Changing a minibinder against 2-oxoglutarate dehydrogenase E1

The site on this Bacillales protein, annotated as 2-oxoglutarate dehydrogenase E1 and possibly a single domain of it, poses a mixed chemical problem. Its loops and strands carry many lysines and arginines, interspersed with hydrophobic side chains and glycines. A binder has to accommodate the positive charges while covering the nonpolar surface between them.

Target sequence: MKVLTMKQPWASLFALREAEYETRTWKTAYRGALAIHTSQKIDVKACRRKNVSELLGRHGYSEENLPAGQIIAVCTLVDCFKVIDHSESGAVLENGVIISGQELYLGDYRIGCYAWQVSGMEILKEPIPAKGRLGLWEYPL

Starting binder, 64 residues in three helices: QSYYYGLTEEEQEELVKAILEDLEDLIEEYGEDAPEIRRYYYKIRNASPKEAIRIFEEFNEKYA

Predicted complex (target, then binder):
Amino acid sequence: MKVLTMKQPWASLFALREAEYETRTWKTAYRGALAIHTSQKIDVKACRRKNVSELLGRHGYSEENLPAGQIIAVCTLVDCFKVIDHSESGAVLENGVIISGQELYLGDYRIGCYAWQVSGMEILKEPIPAKGRLGLWEYPL
Amino acid sequence: QSYYYGLTEEEQEELVKAILEDLEDLIEEYGEDAPEIRRYYYKIRNASPKEAIRIFEEFNEKYA
């Protein structure tokens, strides 16, 4: 199965569907089953932003209890959209979707970045310890 | 005339900032095991915005 490594708190917030998209500076042609892996690094500054801290707290998370170095969820990668513009309403994806509100502050929507769309997110009952790798990497699931 | 891949100069500069932030994270996570990440980081940092984006595309083709 293909695996994507994400930094915390973004990995857990994505697995919890507080964000619909994962943003990257690179795209992929891959579509299909995708595992979400948490890196060993936690973005403590991000965790302490008021809006992020409140979202984490709704799920019983803080910078102290976020999973790290683990595969935490599986989903399906369904598409990858370029950010082509900014408008008064938000960031504009190449498929015409406008990103705003919570979605906008949970990702990096600079023009030229990519929004990765997933479906069927399921959090694993037993997270799987694994070392992260660059890009889309393989783990036997 | 400052466009590259349909981006204005300002948009290119902001995209390069995003790229460098990602590479800094990768260096911190994997830099000892993959010294090429640091080499690409410095090439990109020292390049013009257009060239930086092209170099990063090369990095992704090899490593992403």

None of these binders has been made or assayed; all structures and binding effects are computed. Each round changes the incumbent, the best design so far, and is compared with it. Target residues are labelled as such, and all others belong to the binder.

Round 1. Leu15Ser/Glu21Arg/Glu28Met changes helix 1, where Leu15 lies against target Gly112, Glu21 pairs with target Arg110 near target Asp108, and Glu28 pairs with target Lys41. The variant's affinity is estimated to be far lower than that of the starting design, which stays. No reliable binding geometry emerges. Removing a hydrophobic contact and the acids of two salt bridges is a plausible cause, but their shares cannot be separated.

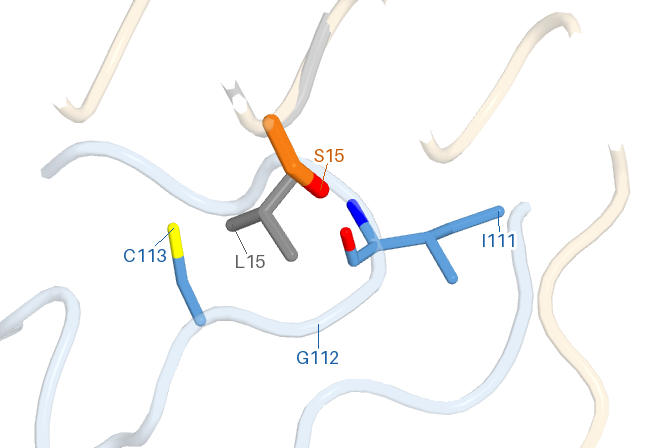
Leu15Ser, overlaid on the earlier pose beside target Ile111, Gly112 and Cys113, with the old side chain gray, the new one orange and target residues blue. Here and below, any dashes link polar atoms that lie close in one sampled model; the discussion ignores those that don't recur across predictions.

Round 2. Asn60Phe replaces a helix 3 amide that rests on target Trp26. The model suggests that this leaves affinity higher than before, and the variant becomes the incumbent. Phe60 touches target Trp26 and Gly135. Phe56 also reaches target Trp26, and Tyr63 packs against target Leu134 and makes a backbone hydrogen bond with target Leu136, while Tyr30 loses its bond to the target Arg133 backbone. A nonpolar residue more suited to a helix than asparagine may seat helix 3 better.

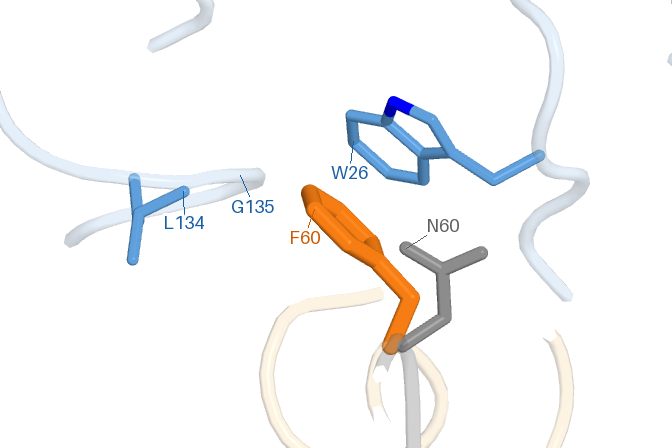
Asn60Phe with target Trp26, Leu134 and Gly135.

Round 3. Ala18Val enlarges a helix 1 side chain that contacts target Arg110. The predicted consequence is greatly weakened binding, so Ala18 stays. Val18 touches target Thr25 as well as Arg110, and Phe60 leaves target Gly135. These small differences do not explain so large a drop.

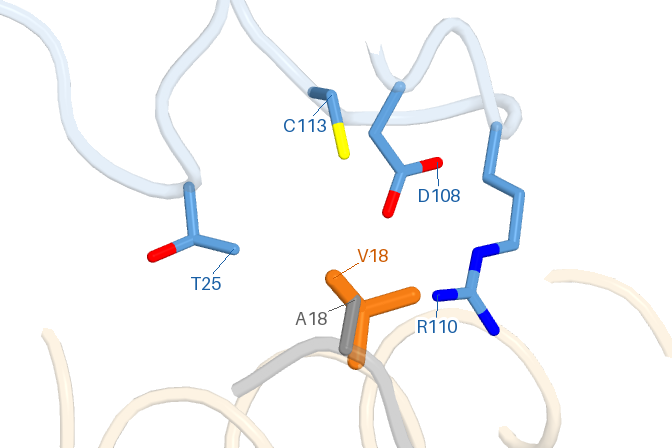
Ala18Val with target Thr25, Asp108, Arg110 and Cys113.

Round 4. Glu28Asp shortens the helix 1 acid that packs and pairs with target Lys41. Its estimated affinity is close to that of the incumbent, which is retained. Asp28 keeps the salt bridge without the packing, and Tyr30 regains its bond to the target Arg133 backbone. Either acid seems adequate for this flexible lysine.

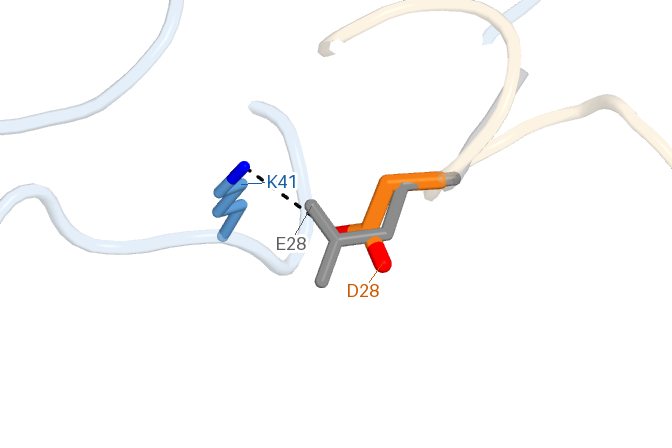
Glu28Asp with target Lys41.

Round 5. Tyr30Phe removes the hydroxyl from a helix 1 ring lying across target Gly132, Arg133 and Leu134. The model leaves affinity about where it was, and the change is not adopted. Phe30 keeps those contacts and adds target Thr5. Elsewhere, Asp22 packs against target Thr25 and Ala64 against target Thr28, while Phe60 leaves target Gly135. The ring appears to serve without its hydroxyl.

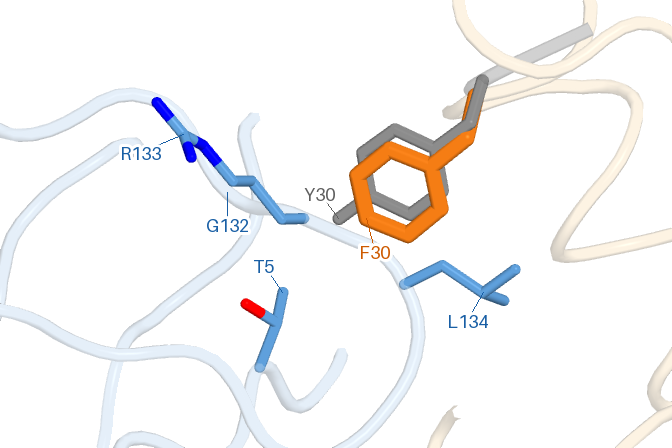
Tyr30Phe with target Thr5, Gly132, Arg133 and Leu134.

Round 6. Asp25Glu lengthens the helix 1 acid paired with target Lys7. The computed consequence is preserved binding, with no new incumbent. Glu25 makes the same salt bridge, suggesting that side-chain length is not critical here.

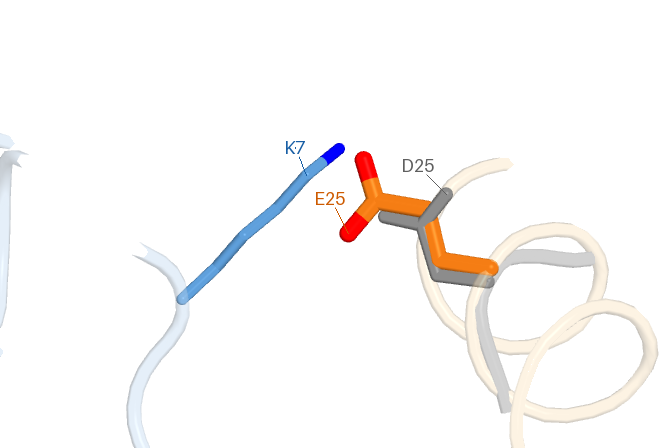
Asp25Glu with target Lys7.

Round 7. Leu7Arg/Leu15Val/Tyr30Phe/Phe56Leu alters four packing residues. Leu7, in the N-terminal loop, touches target Ile111; Leu15, target Gly112; Tyr30, target Gly132 to Leu134; and Phe56, target Thr25 and Trp26. Affinity is estimated to be far below the incumbent's, and the set is dropped. Arg7 finds no lasting partner and Leu56 loses target Trp26, while Val15 and Phe30 keep their contacts. Glu11 also ends up near the like-charged target Asp85. Since Tyr30Phe is neutral alone, suspicion falls on the other three changes, which reduce hydrophobic surface and bring a positive charge to a basic site.

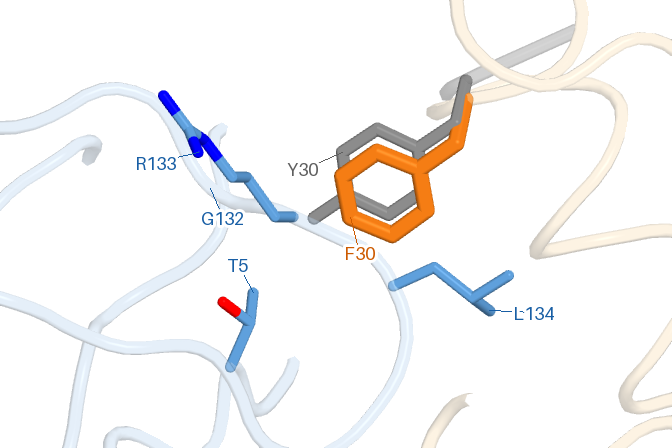
Tyr30Phe, one of this round's changes, with target Thr5, Gly132, Arg133 and Leu134.

Round 8. Phe60Ala removes the helix 3 ring that touches target Trp26 and Gly135. The model suggests that affinity stays roughly level, and the incumbent keeps Phe60. Ala60 still contacts target Trp26, and Tyr30 again bonds to the target Arg133 backbone. The gain in round 2 may therefore owe more to losing asparagine than to acquiring a ring.

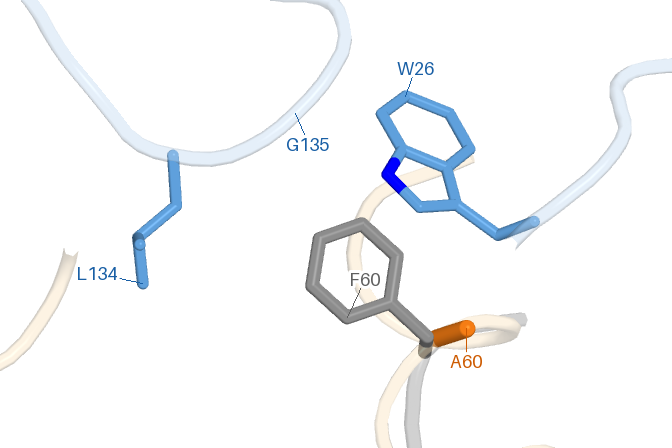
Phe60Ala with target Trp26, Leu134 and Gly135.

Round 9. Glu29Leu replaces a helix 1 acid that only grazes target Ser39, Gln40 and Lys41. The predicted consequence is essentially unchanged binding, so Glu29 remains. Leu29 packs against target Ser39 and Lys41, but Asp33 loses its salt bridge with target Lys131. The gain and loss may offset each other.

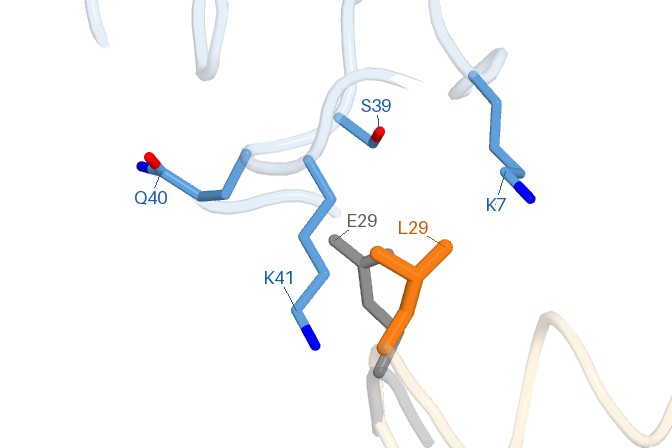
Glu29Leu with target Lys7, Ser39, Gln40 and Lys41.

Round 10. Ile19Thr/Asp22Tyr/Tyr30Gln/Phe56Met changes three neighbors of target Thr25: Ile19 and Phe56 pack against it, and Asp22 hydrogen-bonds to it. The fourth residue, Tyr30, covers target Gly132 to Leu134. The variant's estimated affinity is much lower than the incumbent's, and it is discarded. The model cannot place it with confidence. Disturbing both patches at once may be responsible, though no single change can be blamed.

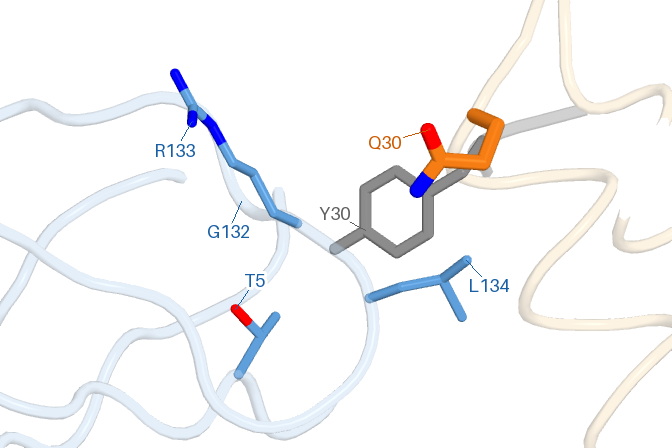
Tyr30Gln, overlaid on the earlier pose, with target Thr5, Gly132, Arg133 and Leu134.

Round 11. Lys17Arg swaps bases at a helix 1 position that just brushes target Arg110. The model puts affinity about where it was, and Lys17 stays. Arg17 is equally peripheral, and the conserved charge probably explains the indifference.

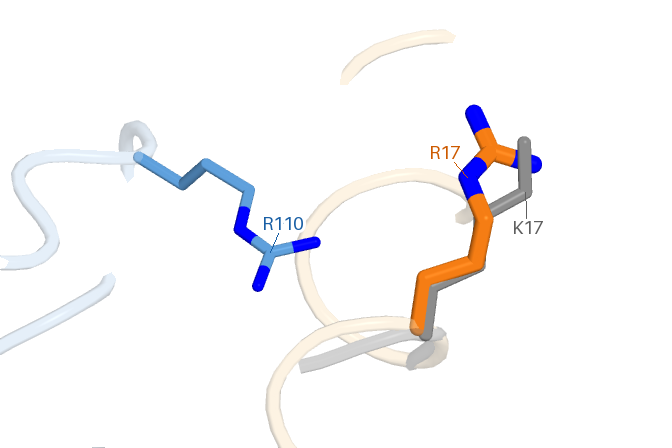
Lys17Arg with target Arg110.

Round 12. Tyr5His changes an N-terminal loop residue with no persistent target contact. Binding is predicted to be preserved, and the incumbent stands. His5 makes only glancing contact with target Lys82, apparently too little to matter.

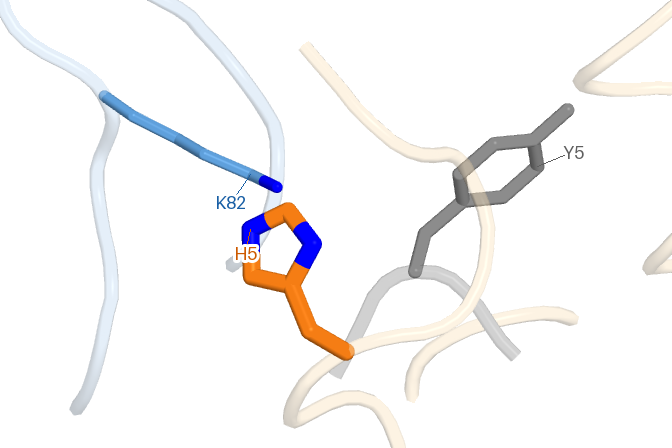
Tyr5His with target Lys82.

Round 13. Asp33Thr neutralizes the helix 1 acid paired with target Lys131. Affinity is estimated to be lower than the incumbent's, so Asp33 is kept. Thr33 has no stable partner, Ile37 and Tyr63 both lose target Leu134, and Phe60 loses target Gly135. The salt bridge disappears in round 9 without a net penalty, so the wider loss of packing may matter more. Asp33 perhaps helps organize this end of the binder.

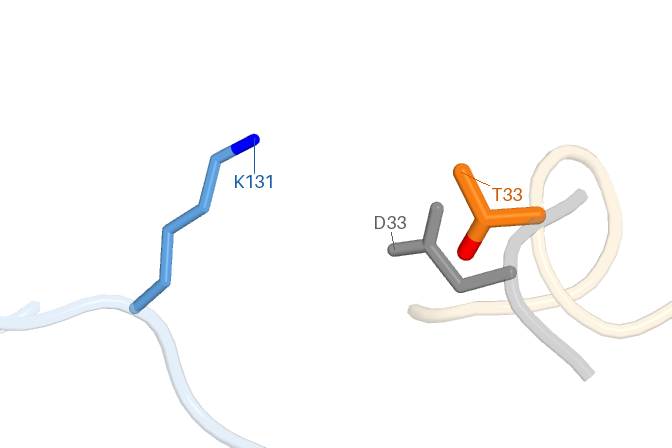
Asp33Thr with target Lys131.

Round 14. Leu15Ser/Glu21Asp/Glu28Arg/Phe60Trp changes the residues facing target Gly112, Arg110, Lys41 and the Trp26–Gly135 surface, respectively. The model suggests that this leaves affinity far lower than before, and none of the changes is kept. The binder shifts: Ser15, Asp21 and Arg28 have no sustained contacts, and Trp60 lands on target Leu134. Ile19 loses target Thr25, and Ile37 loses target Leu134. As in round 1, a small polar residue at 15 and a charge reversal opposite a basic residue are likely contributors, but neither is isolated.

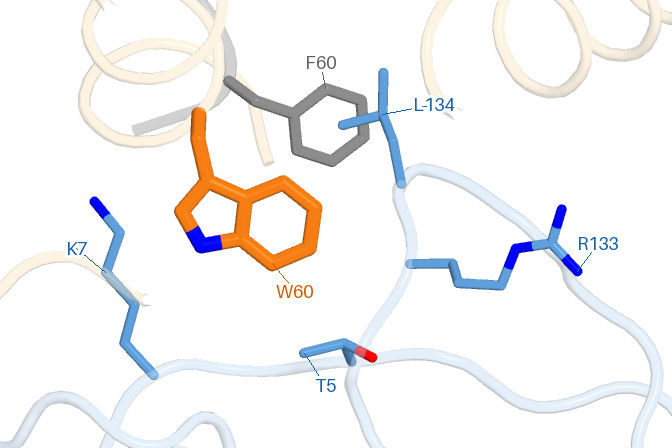
Phe60Trp, with the old binder overlaid on the new pose, beside target Thr5, Lys7, Arg133 and Leu134.

Round 15. Tyr5Glu/Tyr30Phe/Phe56Tyr/Phe60Ala changes four aromatics. Tyr5 has no regular partner, Tyr30 covers target Gly132 to Leu134, Phe56 touches target Thr25 and Trp26, and Phe60 touches target Trp26 and Gly135. The predicted consequence is strengthened binding, and all four changes enter the incumbent. The Glu5 backbone hydrogen-bonds to target Lys82, and Tyr56 both packs against and hydrogen-bonds to target Thr25. Phe30 keeps its contacts, while Ala60 only skims target Trp26. Tyr3 now lies against target Trp26 and Lys27 and bonds to the latter's backbone. Tyr30Phe and Phe60Ala are each neutral alone, so the recruited N-terminal loop and the new hydroxyl are plausible sources of the gain, though the combination may matter.

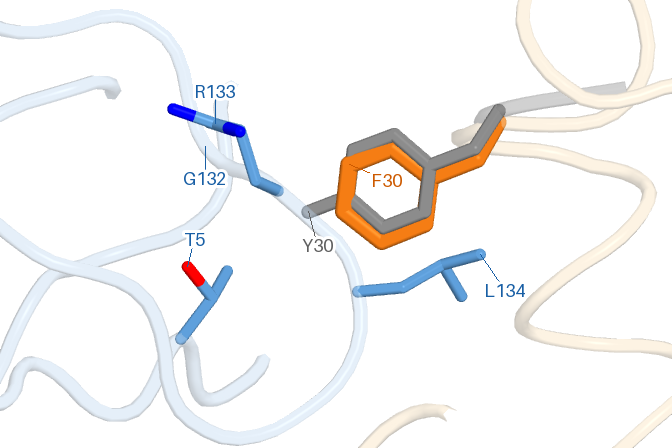
Tyr30Phe, as part of this combination, with target Thr5, Gly132, Arg133 and Leu134.

Round 16. Tyr4Ala/Leu15Phe/Ala18Val changes loop residue Tyr4, which has no steady partner, along with Leu15, on target Gly112, and Ala18, on target Arg110. The variant's affinity is estimated to be higher than that of the incumbent, which it replaces. Phe15 spans target Thr25, Gly112 and Cys113, and Val18 touches target Thr25 and Arg110. Ala4 grazes target Lys82, which Leu7 now packs against. Ile19 leaves target Thr25, Glu28 stops packing against target Lys41, and Glu21 is no longer near target Asp108. A broad ring may suit the flat surface that glycine exposes, but no change can be credited alone. Given round 3, the effect of Val18 seems to depend on its surroundings.

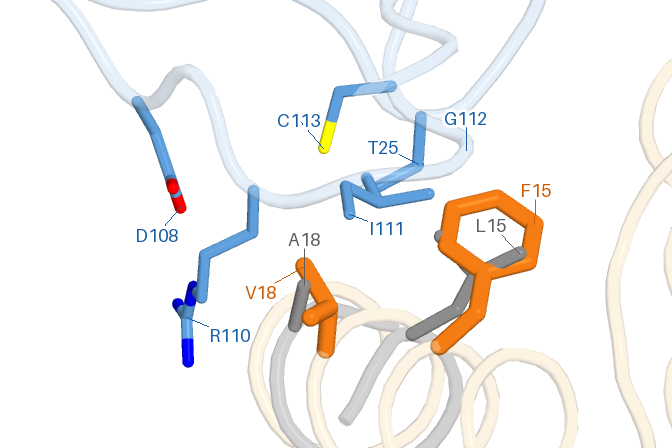
Leu15Phe and Ala18Val with target Thr25, Asp108, Arg110, Ile111, Gly112 and Cys113.

Round 17. Tyr3Trp/Ile37Glu/Tyr63Phe/Ala64His reaches both termini and helix 2. Tyr3 packs against target Trp26, Lys27 and Tyr114 and hydrogen-bonds to target Lys27 and Lys82. Ile37 and Tyr63 touch target Leu134, Tyr63 also bonds to the target Leu136 backbone, and Ala64 touches target Trp26 and Thr28. The model leaves affinity far lower than before, and the incumbent holds. Trp3 moves to target Lys82, Ile111 and Gly112, and the backbone bonds from Gln1 and Glu5 vanish. Phe63 disengages, His64 keeps only target Trp26, and Glu37 puts a charge against target Leu134. Loosened termini and a polarized hydrophobic patch probably outweigh a new salt bridge between Glu14 and target Arg110.

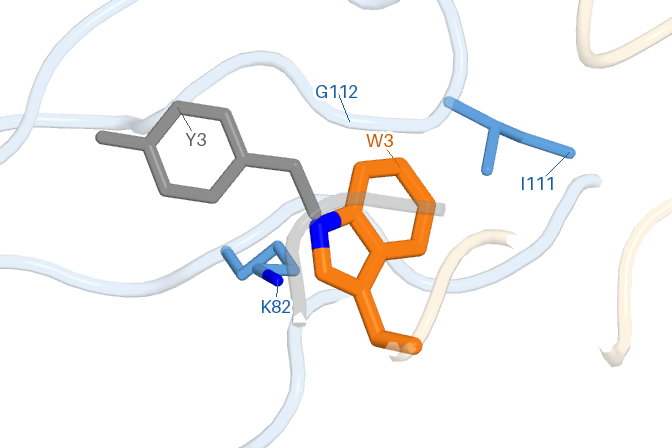
Tyr3Trp, with the old binder overlaid on the new pose, beside target Lys82, Ile111 and Gly112.

The best design is that of round 16, carrying Tyr4Ala/Tyr5Glu/Leu15Phe/Ala18Val/Tyr30Phe/Phe56Tyr/Asn60Ala relative to the start. It is predicted to bind far better than the starting design, and its interface is modelled with confidence.

Final sequence: QSYAEGLTEEEQEEFVKVILEDLEDLIEEFGEDAPEIRRYYYKIRNASPKEAIRIYEEFAEKYA

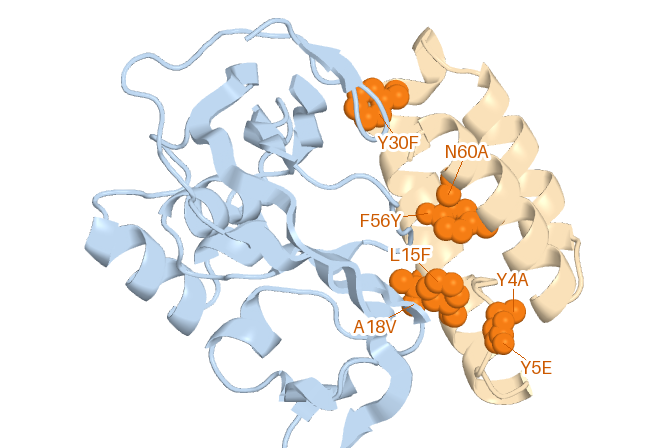
The final complex, with the target pale blue, the binder pale orange and side chains that differ from the start as orange spheres.

The predictions favor a binder that covers two patches. Around target Thr25, Trp26 and Gly112, they favor a large hydrophobe at 15, hydrogen bonding from Asp22 and Tyr56, and a nonpolar residue at 60, where alanine suffices. Val18 is favored only in the context of the later changes. Around target Leu134, they favor either phenylalanine or tyrosine at 30, supported by Leu26, Ile37, Phe59 and Tyr63. The N-terminal loop adds Tyr3 and Leu7 packing, with backbone hydrogen bonds to target Lys27 and Lys82.

The favored design also places acids at 21, 25, 28 and 33, opposite target Arg110, Lys7, Lys41 and Lys131. Either acid serves at 25 and 28, and positions 17 and 29 tolerate the substitutions tried. The predictions disfavor threonine at 33 and, on the weaker evidence of combined changes, arginine at 7, 21 or 28, smaller residues at 15, polar replacements at 19, 30 or 37, and disturbing Tyr3 and Tyr63.